Biochemist: A phenylalanine on a strand, with a tyrosine and several arginines nearby, marks this site on the gliding motility-associated C-terminal domain-containing protein from a Cytophagales bacterium. The binder is an antibody Fv, numbered sequentially along each chain.

Target: MTTLNLEQTQIYRVRVTSQYGCQDETQVTVFVQNEIFVPELFSPNQDGINDLLTVLGDGIANIDFRIYDRRGVEVYRATTIDQAQVVGWDGTQQGQDLPIGDYFWSLSGQFLNGDNLQVNGTSSGRIRLIR

Starting design: VH: QVQLKESGPGLVAPSQSLSITCTVSGFPLARYVFHWVRQPPGKGLEWLGVIMTDGGAFYNSALMSRLSINRDNSKSQVFLKLNSLQTDDTAIYYCARADGDSALYMAYWGQGTLVTVSA VL: DIQMTQSPASLSASVGETVTITCRASENIYKDLAWYQHKQGKSPQLLVYNANNLAEGVPSRFSGSGSGTQFSLKINSLQPEDFGSYYCQHGYRLLSTFGGGTKLEIK

This is the structural model for those sequences.
């Protein structure tokens, strides 16, 4: 199995030869996908569904992901890819459940290709915590 | 009683840097979010940026390459720095405190300080 | 960036009249909008937050409405002290922009 290590969009030409010597050629474009997403809603009620807020997507080189409550107080911070994408935020601070409502995230860091991280063209957004 | 007061240089030459200090009293600085706003002569209000309780700052995209906002909770002070001044940076500069229940809105304002950028 | 289009740019009205100022956001900002009054020589004053909540000490003749992309500030029964400039402001995504302002002149 061959894994392509792509840092830019590439165009490849593929030539196929049949057992009878006929040849055909086609062109394929392989895109490097640097897309990340932050869910706008999550429900940390311990039902096993949407209990953790994580940053979704591929191609992150480094990340600083913060969540603020409506007062502007930081309630969660992830400074590693594992913290942001695997551990996640369970809607608590210091073991205490936070209230339902709106929270705000901020995101900084870079993709592997050196571009700044962004979600739909922005580095900040809103999260609704429900239960 | 909530009070905010901006202290700035008054007159500054182009290409230099502007530093403004907002000194606050009547409340613990550490619990609140602060905004900076300016008004050029004859023009409307322009939002410059915000600083969160943890020191995280967010800036007007048009100015972010030249702006920094910092805070020192032990001195009850918030700071604005604007580099590479141009004459159109002439304005009244305000600091404003958010409400304790929301970071988004500017509930308490300083008196403002006029900064003139002129050769 | 989210653009705020405020209208009208200027408005003349008599004491006792009712006026409405509008603000349009270039994208959905839910109810993350405030209104400010700014009189010459004074600091701005918060009038309305979260689109329709009056700030402390603001007379009930002021009211805000709207959500999404369309918002209004209404001033019933204008008083002489209501002249000045008015600005809308969004606070969506930890970023902010003011509208262009409305200068209200009392006849």
């Amino acid at each position: 199995m061959t894994t392509l290590n792509l840092e830019q969009t590439q165009i490849y030409r593929v030539r196929v030869t049949s057992q009878y010597g006929c040849q055909d050629e086609t062109q394929v474009t392989v895109f490097v996908q640097n897309e990340i997403f932050v869910p706008e809603l999550f429900s940390p009620n311990q039902d096993g569904i949407n209990d953790l807020l994580t940053v979704l997507g591929d191609g992150i080189a480094n990340i600083d992901f913060r969540i603020y409550d409506r007062r502007g107080v930081e309630v969660y911070r992830a400074t590693t890819i594992d913290q942001a994408q695997v551990v996640g935020w369970d809607g608590t601070q210091q073991g205490q459940d936070l209230p339902i409502g709106d929270y705000f995230w901020s995101l900084s860091g870079q993709f592997l290709n050196g571009d700044n991280l962004q979600v739909n063209g922005t580095s900040s957004g809103r999260i609704r915590l429900i239960r | 009683q909530v009070q905010l007061k901006e202290s700035g240089p008054g007159l500054v030459a182009p290409s230099q840097s502007l530093s403004i200090t907002c000194t606050v009293s009547g409340f613990p600085l550490a619990r609140y979010v602060f905004h900076w706003v300016r008004q050029p002569p004859g023009k409307g209000l322009e939002w410059l940026g915000v600083i969160m309780t943890d020191g995280g700052a967010f800036y007007n995209s048009a100015l972010m390459s030249r702006l920094s906002i910092n805070r020192d909770n032990s001195k009850s002070q918030v700071f604005l720095k604007l580099n590479s001044l141009q004459t159109d940076d002439t304005a009244i500069y305000y600091c404003a405190r958010a409400d304790g229940d929301s970071a988004l809105y500017m509930a308490y304002w300083g008196q403002g300080t006029l900064v003139t950028v002129s050769a | 960036d989210i653009q705020m289009t405020q209208s009208p740019a200027s408005l003349s009205a008599s004491v006792g009249e009712t006026v409405t100022i509008t603000c349009r956001a270039s994208e959905n900002i839910y109810k993350d909008l405030a209104w400010y009054q700014h009189k010459q020589g004074k600091s701005p004053q918060l009038l309305v937050y979260n689109a329709n909540n009056l700030a402390e000490g603001v007379p009930s003749r002021f009211s805000g409405s709207g959500s999404g992309t369309q918002f209004s500030l209404k001033i019933n029964s204008l008083q002489p002290e209501d002249f000045g400039s008015y600005y809308c402001q969004h606070g969506y995504r930890l970023l902010s922009t003011f509208g262009g302002g409305t200068k209200l002149e009392i006849k």

Structural biologist: Every structure and binding effect here comes from computation rather than measurement.

Biochemist: What does the first trial, heavy Phe58Met + heavy Ala103Thr, do to affinity?

Structural biologist: Predicted affinity holds steady, so the starting design remains the current lead. Heavy Met58 keeps target Ser106 and trades target Tyr68 for Ser124. Heavy Thr103, like alanine, rests against target Arg71 and hydrogen-bonds to target Arg70 backbone to backbone, which may explain the tolerance.

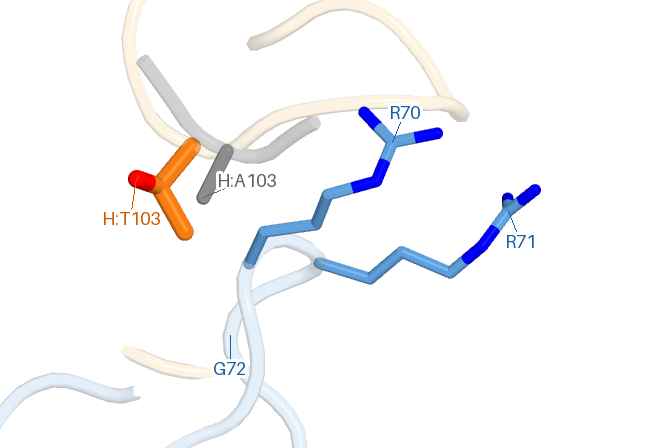
Heavy Ala103Thr beside target Arg70, Arg71 and Gly72, with the old side chain gray, the new orange and the target blue. Dashes in these pictures mark polar contacts in a single prediction; a bond that most other predictions lack is treated as absent in the text.

Biochemist: Is heavy Asp99Asn + heavy Gly100Asp + heavy Asp101Gly + light Tyr92Lys likely to gain or lose affinity?

Structural biologist: Likely to lose it. Light Tyr92 starts against target Arg126, while the heavy residues at most graze target Arg70 and Arg71. The variant cannot be placed reliably, so the cause stays open.

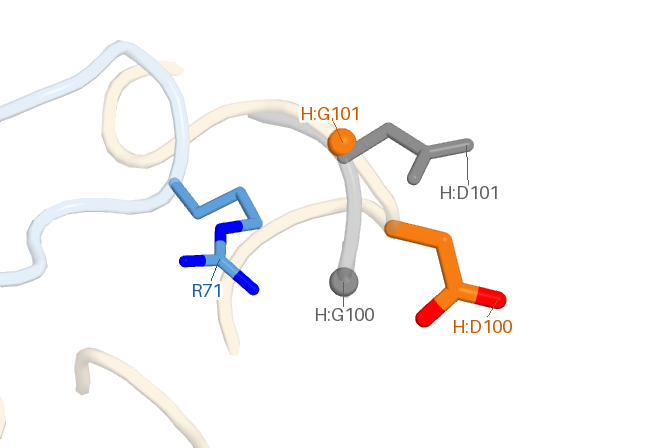
Heavy Asp101Gly + heavy Gly100Asp near target Arg71, overlaid on the earlier design's pose.

Biochemist: Rate heavy Ala103Pro + light Tyr92Leu: helps, hurts or neutral?

Structural biologist: It is predicted to hurt, with no dependable pose. Proline lacks an amide hydrogen and could disrupt the backbone bond to target Arg70, while leucine removes the ring beside target Arg126. Either could be responsible.

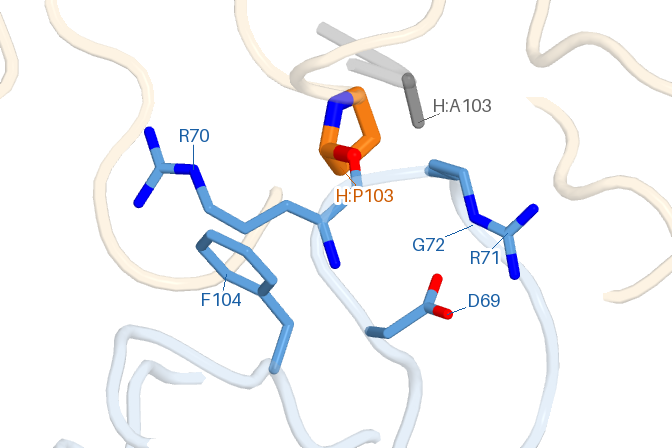
Heavy Ala103Pro with target Arg70, Arg71 and Phe104.

Biochemist: What does heavy Phe58Tyr + heavy Gly100Arg + light Tyr30Leu + light Leu94Ala do?

Structural biologist: It sharply lowers predicted affinity and leaves the geometry uncertain. Light Leu94 lies against target Tyr68 and Phe104, which alanine may be too short to reach. Heavy Arg100 might also repel target Arg71, but no mutation is isolated.

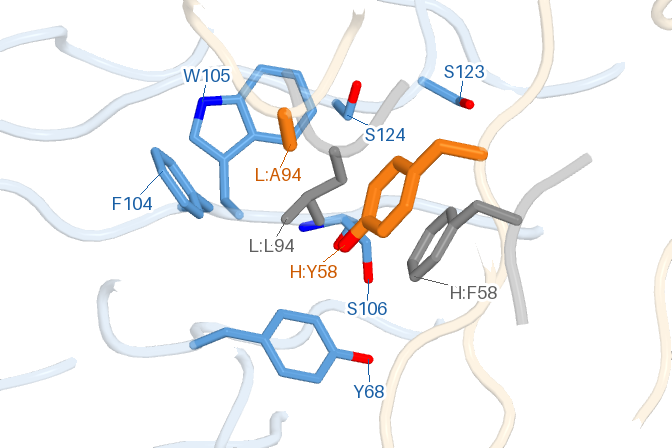
Heavy Phe58Tyr + light Leu94Ala with target Tyr68, Phe104 and Ser106.

Biochemist: Assess heavy Thr53Val + light Leu94Ile: gain or loss?

Structural biologist: A large predicted gain, making this the current lead. Heavy Thr53 hydrogen-bonds to the backbone of target Gly72; valine bonds there through its own backbone and also nestles against target Gly72 and Val73. Light Ile94 retains target Phe104 and exchanges target Tyr68 for Ser124. Heavy Asp54 loses its salt bridge to target Arg66 and its contacts with Tyr68, so better nonpolar fit plausibly outweighs those losses. The credit belongs to the pair.

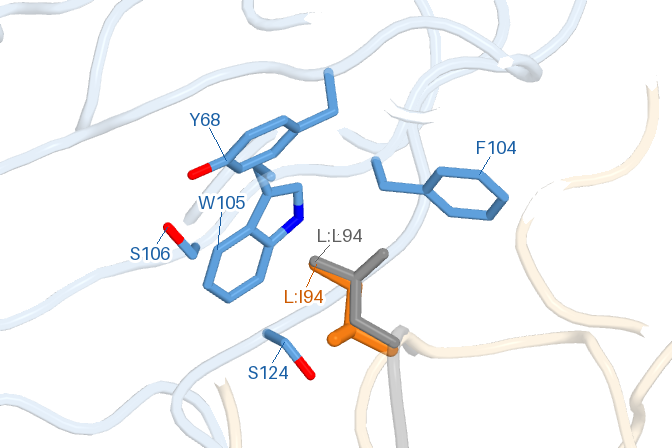
Light Leu94Ile among target Tyr68, Phe104 and Ser124.

Biochemist: Does heavy Val53Thr + heavy Gly100Phe + light Tyr92Lys + light Ile94Leu help or hurt?

Structural biologist: It hurts badly in the prediction. There is no trustworthy pose to inspect, but it undoes both mutations just adopted, a plausible cause.

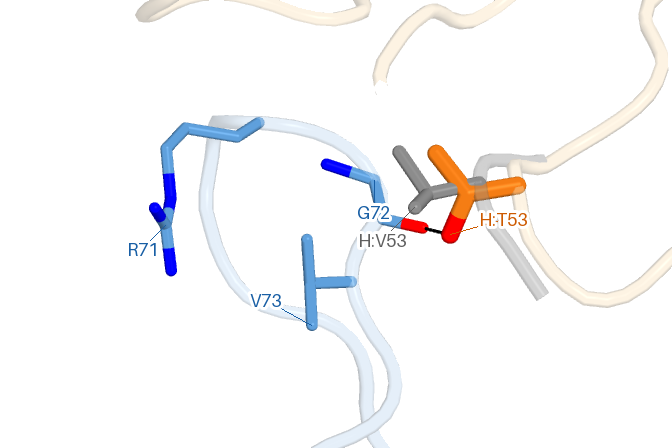
Heavy Val53Thr beside target Arg71, Gly72 and Val73.

Biochemist: What happens to affinity with heavy Gly100Leu + light Leu95Gln?

Structural biologist: It is predicted to rise, and both join the current lead. Light Leu95 only brushes target Ser123 and Ser124, whereas glutamine hydrogen-bonds to Ser124. A polar amide seems suited to those serines. Heavy Leu100 hardly meets the target, though its contribution cannot be excluded.

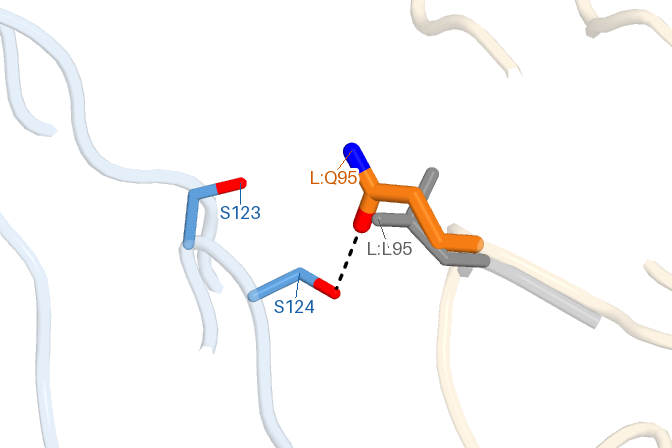
Light Leu95Gln beside target Ser123 and Ser124.

Biochemist: Would heavy Val33Asn + heavy Leu100Ser gain or lose?

Structural biologist: It is expected to lose a great deal. Heavy Val33 sits against target Gly72, where a polar asparagine might be costly to bury. That is conjecture, since the variant has no reliable placement and both residues change together.

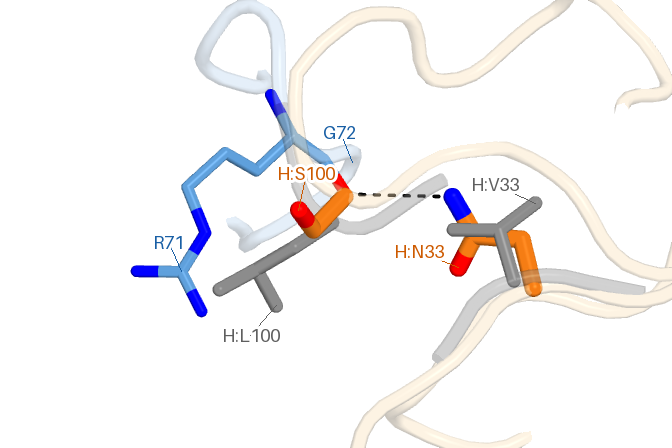
Heavy Val33Asn + heavy Leu100Ser near target Arg71 and Gly72.

Biochemist: How do you rate heavy Val53Met + light Gln95Glu?

Structural biologist: It hurts predicted binding. Heavy Met53 touches target Arg71 and Val73 but gives up valine's bond and packing with Gly72, suggesting that a longer side chain fits this loop poorly. Light Glu95 still bonds to target Ser124, now through backbone, and its charge may also matter.

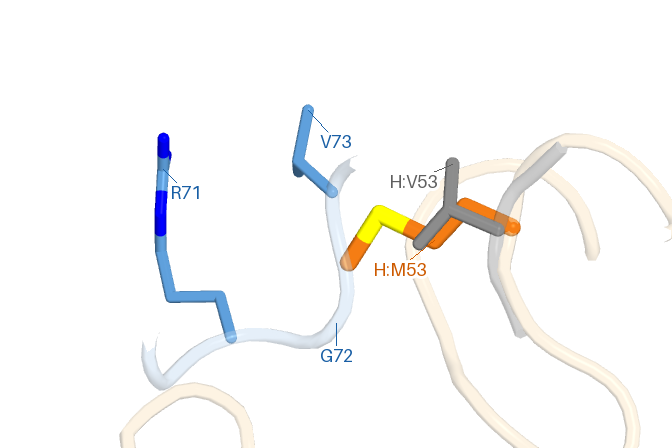
Heavy Val53Met with target Arg71, Gly72 and Val73.

Biochemist: What does light Asp32Gly + light Ile94Glu do?

Structural biologist: Computed affinity falls steeply, and no convincing pose emerges. Glycine removes the carboxylate that pairs with target Arg126, and glutamate puts a charge where isoleucine meets target Phe104. Both look unfavorable.

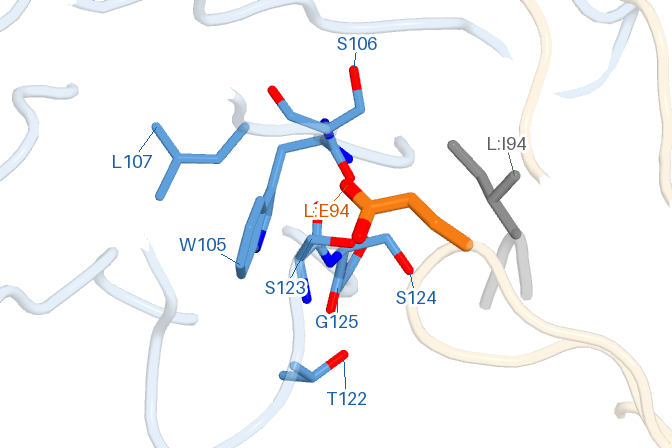
Light Ile94Glu near target Trp105, Ser106 and Ser124, overlaid on the earlier design's pose.

Biochemist: Assess heavy Val53Thr + heavy Gly56Tyr + heavy Leu100Phe + heavy Ala103Pro.

Structural biologist: Likely to lose affinity, despite new contacts. Heavy Tyr56 reaches target Arg66, heavy Phe100 engages target Arg70 and Arg71, and heavy Asp54 regains its bonds. However, heavy Thr53 loses valine's packing, heavy Met52 leaves target Gly72, and heavy Pro103 trades the backbone bond for packing against target Arg70 and Phe104. Those losses apparently weigh more.

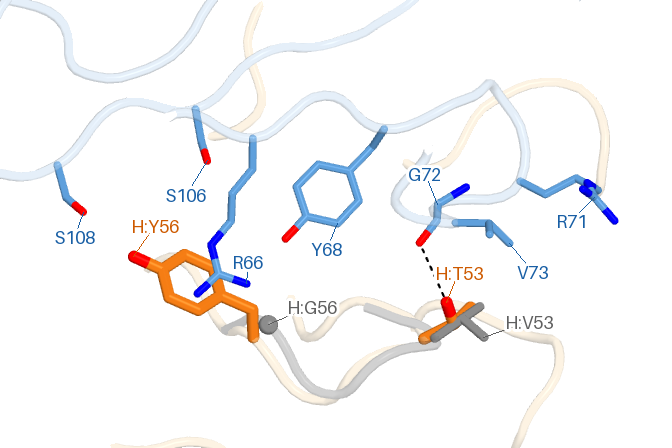
Heavy Val53Thr + heavy Gly56Tyr with target Arg66, Tyr68, Gly72 and Val73.

Biochemist: Light Tyr92Ser + light Arg93Ile: helps, hurts or neutral?

Structural biologist: It is predicted to hurt severely. Light Ser92 loses tyrosine's packing and backbone hydrogen bond with target Arg126. Light Ile93 contacts target Phe104 instead of Thr122, Ser124 and Gly125. Heavy Val53 also lets go of its target loop while heavy Asp54 re-engages, suggesting that the whole binder shifts.

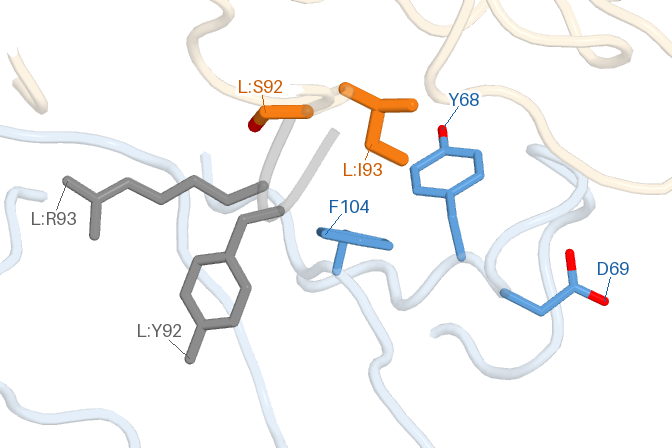
Light Arg93Ile + light Tyr92Ser near target Tyr68, Asp69 and Phe104, with the old binder overlaid on the new pose.

Biochemist: What does heavy Gly56Tyr + heavy Ser102Gln + light Tyr30Lys + light Asp32Glu do?

Structural biologist: It raises predicted affinity and becomes the current lead. Heavy Tyr56 lies against target Arg66, which glycine scarcely reaches. Light Glu32 keeps the salt bridge to target Arg126 and adds packing, although it approaches the like-charged target Asp102. Heavy Gln102 loses a backbone bond to target Arg70, light Ile94 leaves target Ser124, and light Lys30 makes no stable contact. The added packing against arginines may outweigh the costs.

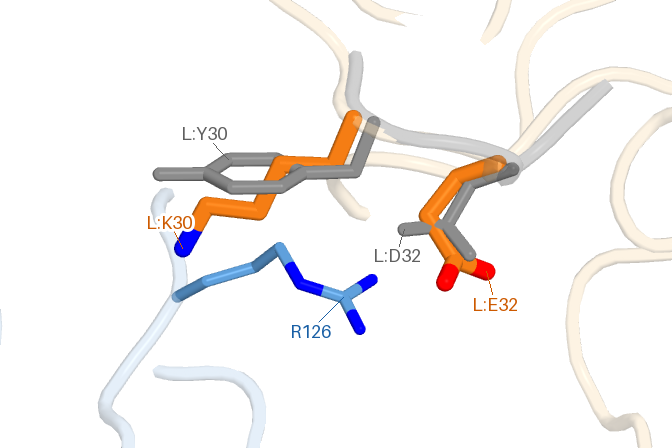
Light Asp32Glu + light Tyr30Lys with target Arg126.

Biochemist: Is heavy Leu100Asp + light Lys31Asp + light Glu32Asp + light Tyr92Lys likely to gain or lose?

Structural biologist: Likely neither; predicted affinity holds, and the current lead stays. Light Asp32 preserves the salt bridge and packing with target Arg126, while light Lys92 keeps the backbone bond there without tyrosine's packing. Light Ile94 picks up contacts with target Ser124, perhaps compensating. The other mutated positions remain peripheral.

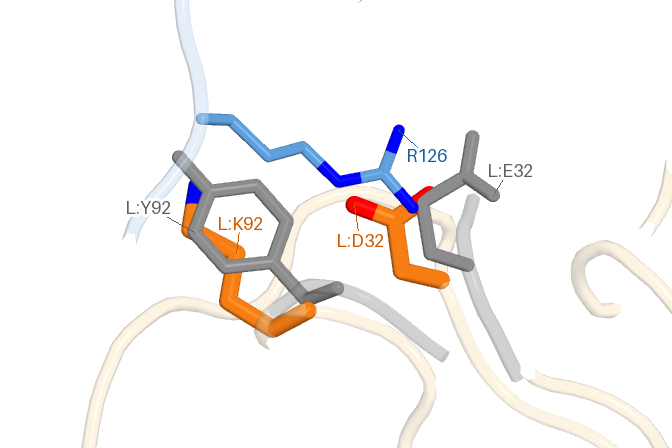
Light Glu32Asp + light Tyr92Lys beside target Arg126.

Biochemist: Which design is best overall?

Structural biologist: The one carrying heavy Thr53Val + Gly56Tyr + Gly100Leu + Ser102Gln and light Tyr30Lys + Asp32Glu + Leu94Ile + Leu95Gln. It is predicted to bind far better than the start, with a confidently modelled interface.

Final design: VH: QVQLKESGPGLVAPSQSLSITCTVSGFPLARYVFHWVRQPPGKGLEWLGVIMVDGYAFYNSALMSRLSINRDNSKSQVFLKLNSLQTDDTAIYYCARADLDQALYMAYWGQGTLVTVSA VL: DIQMTQSPASLSASVGETVTITCRASENIKKELAWYQHKQGKSPQLLVYNANNLAEGVPSRFSGSGSGTQFSLKINSLQPEDFGSYYCQHGYRIQSTFGGGTKLEIK

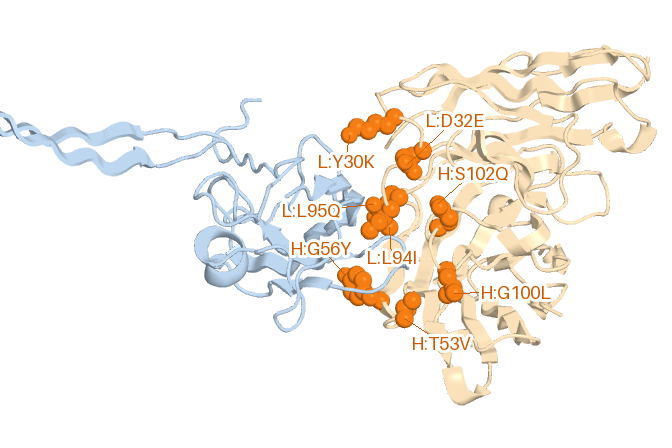
The final complex, with the target pale blue, the binder pale orange and side chains that differ from the start as orange spheres.

Biochemist: So what does this target want from a binder?

Structural biologist: On the heavy chain, the predictions favor compact residues along the target's Arg70 to Val73 loop: valines at 33 and 53, and a residue such as alanine at 103 that preserves the backbone bond. Larger side chains cover the strands, with heavy Tyr56 on target Arg66, heavy Met52 and Phe58 on target Tyr68, and heavy Leu104 on target Phe104.

On the light chain, they favor an acid at 32 and a backbone bond from 92 for target Arg126, Ile94 against target Phe104, and Arg93 and Gln95 around target Ser124.

They disfavor variants with proline at heavy 103, threonine or methionine at heavy 53, asparagine at heavy 33, a tiny or charged light 94, or loss of light Arg93 or the acid at light 32. Because every trial combines mutations, each single-position preference remains an inference.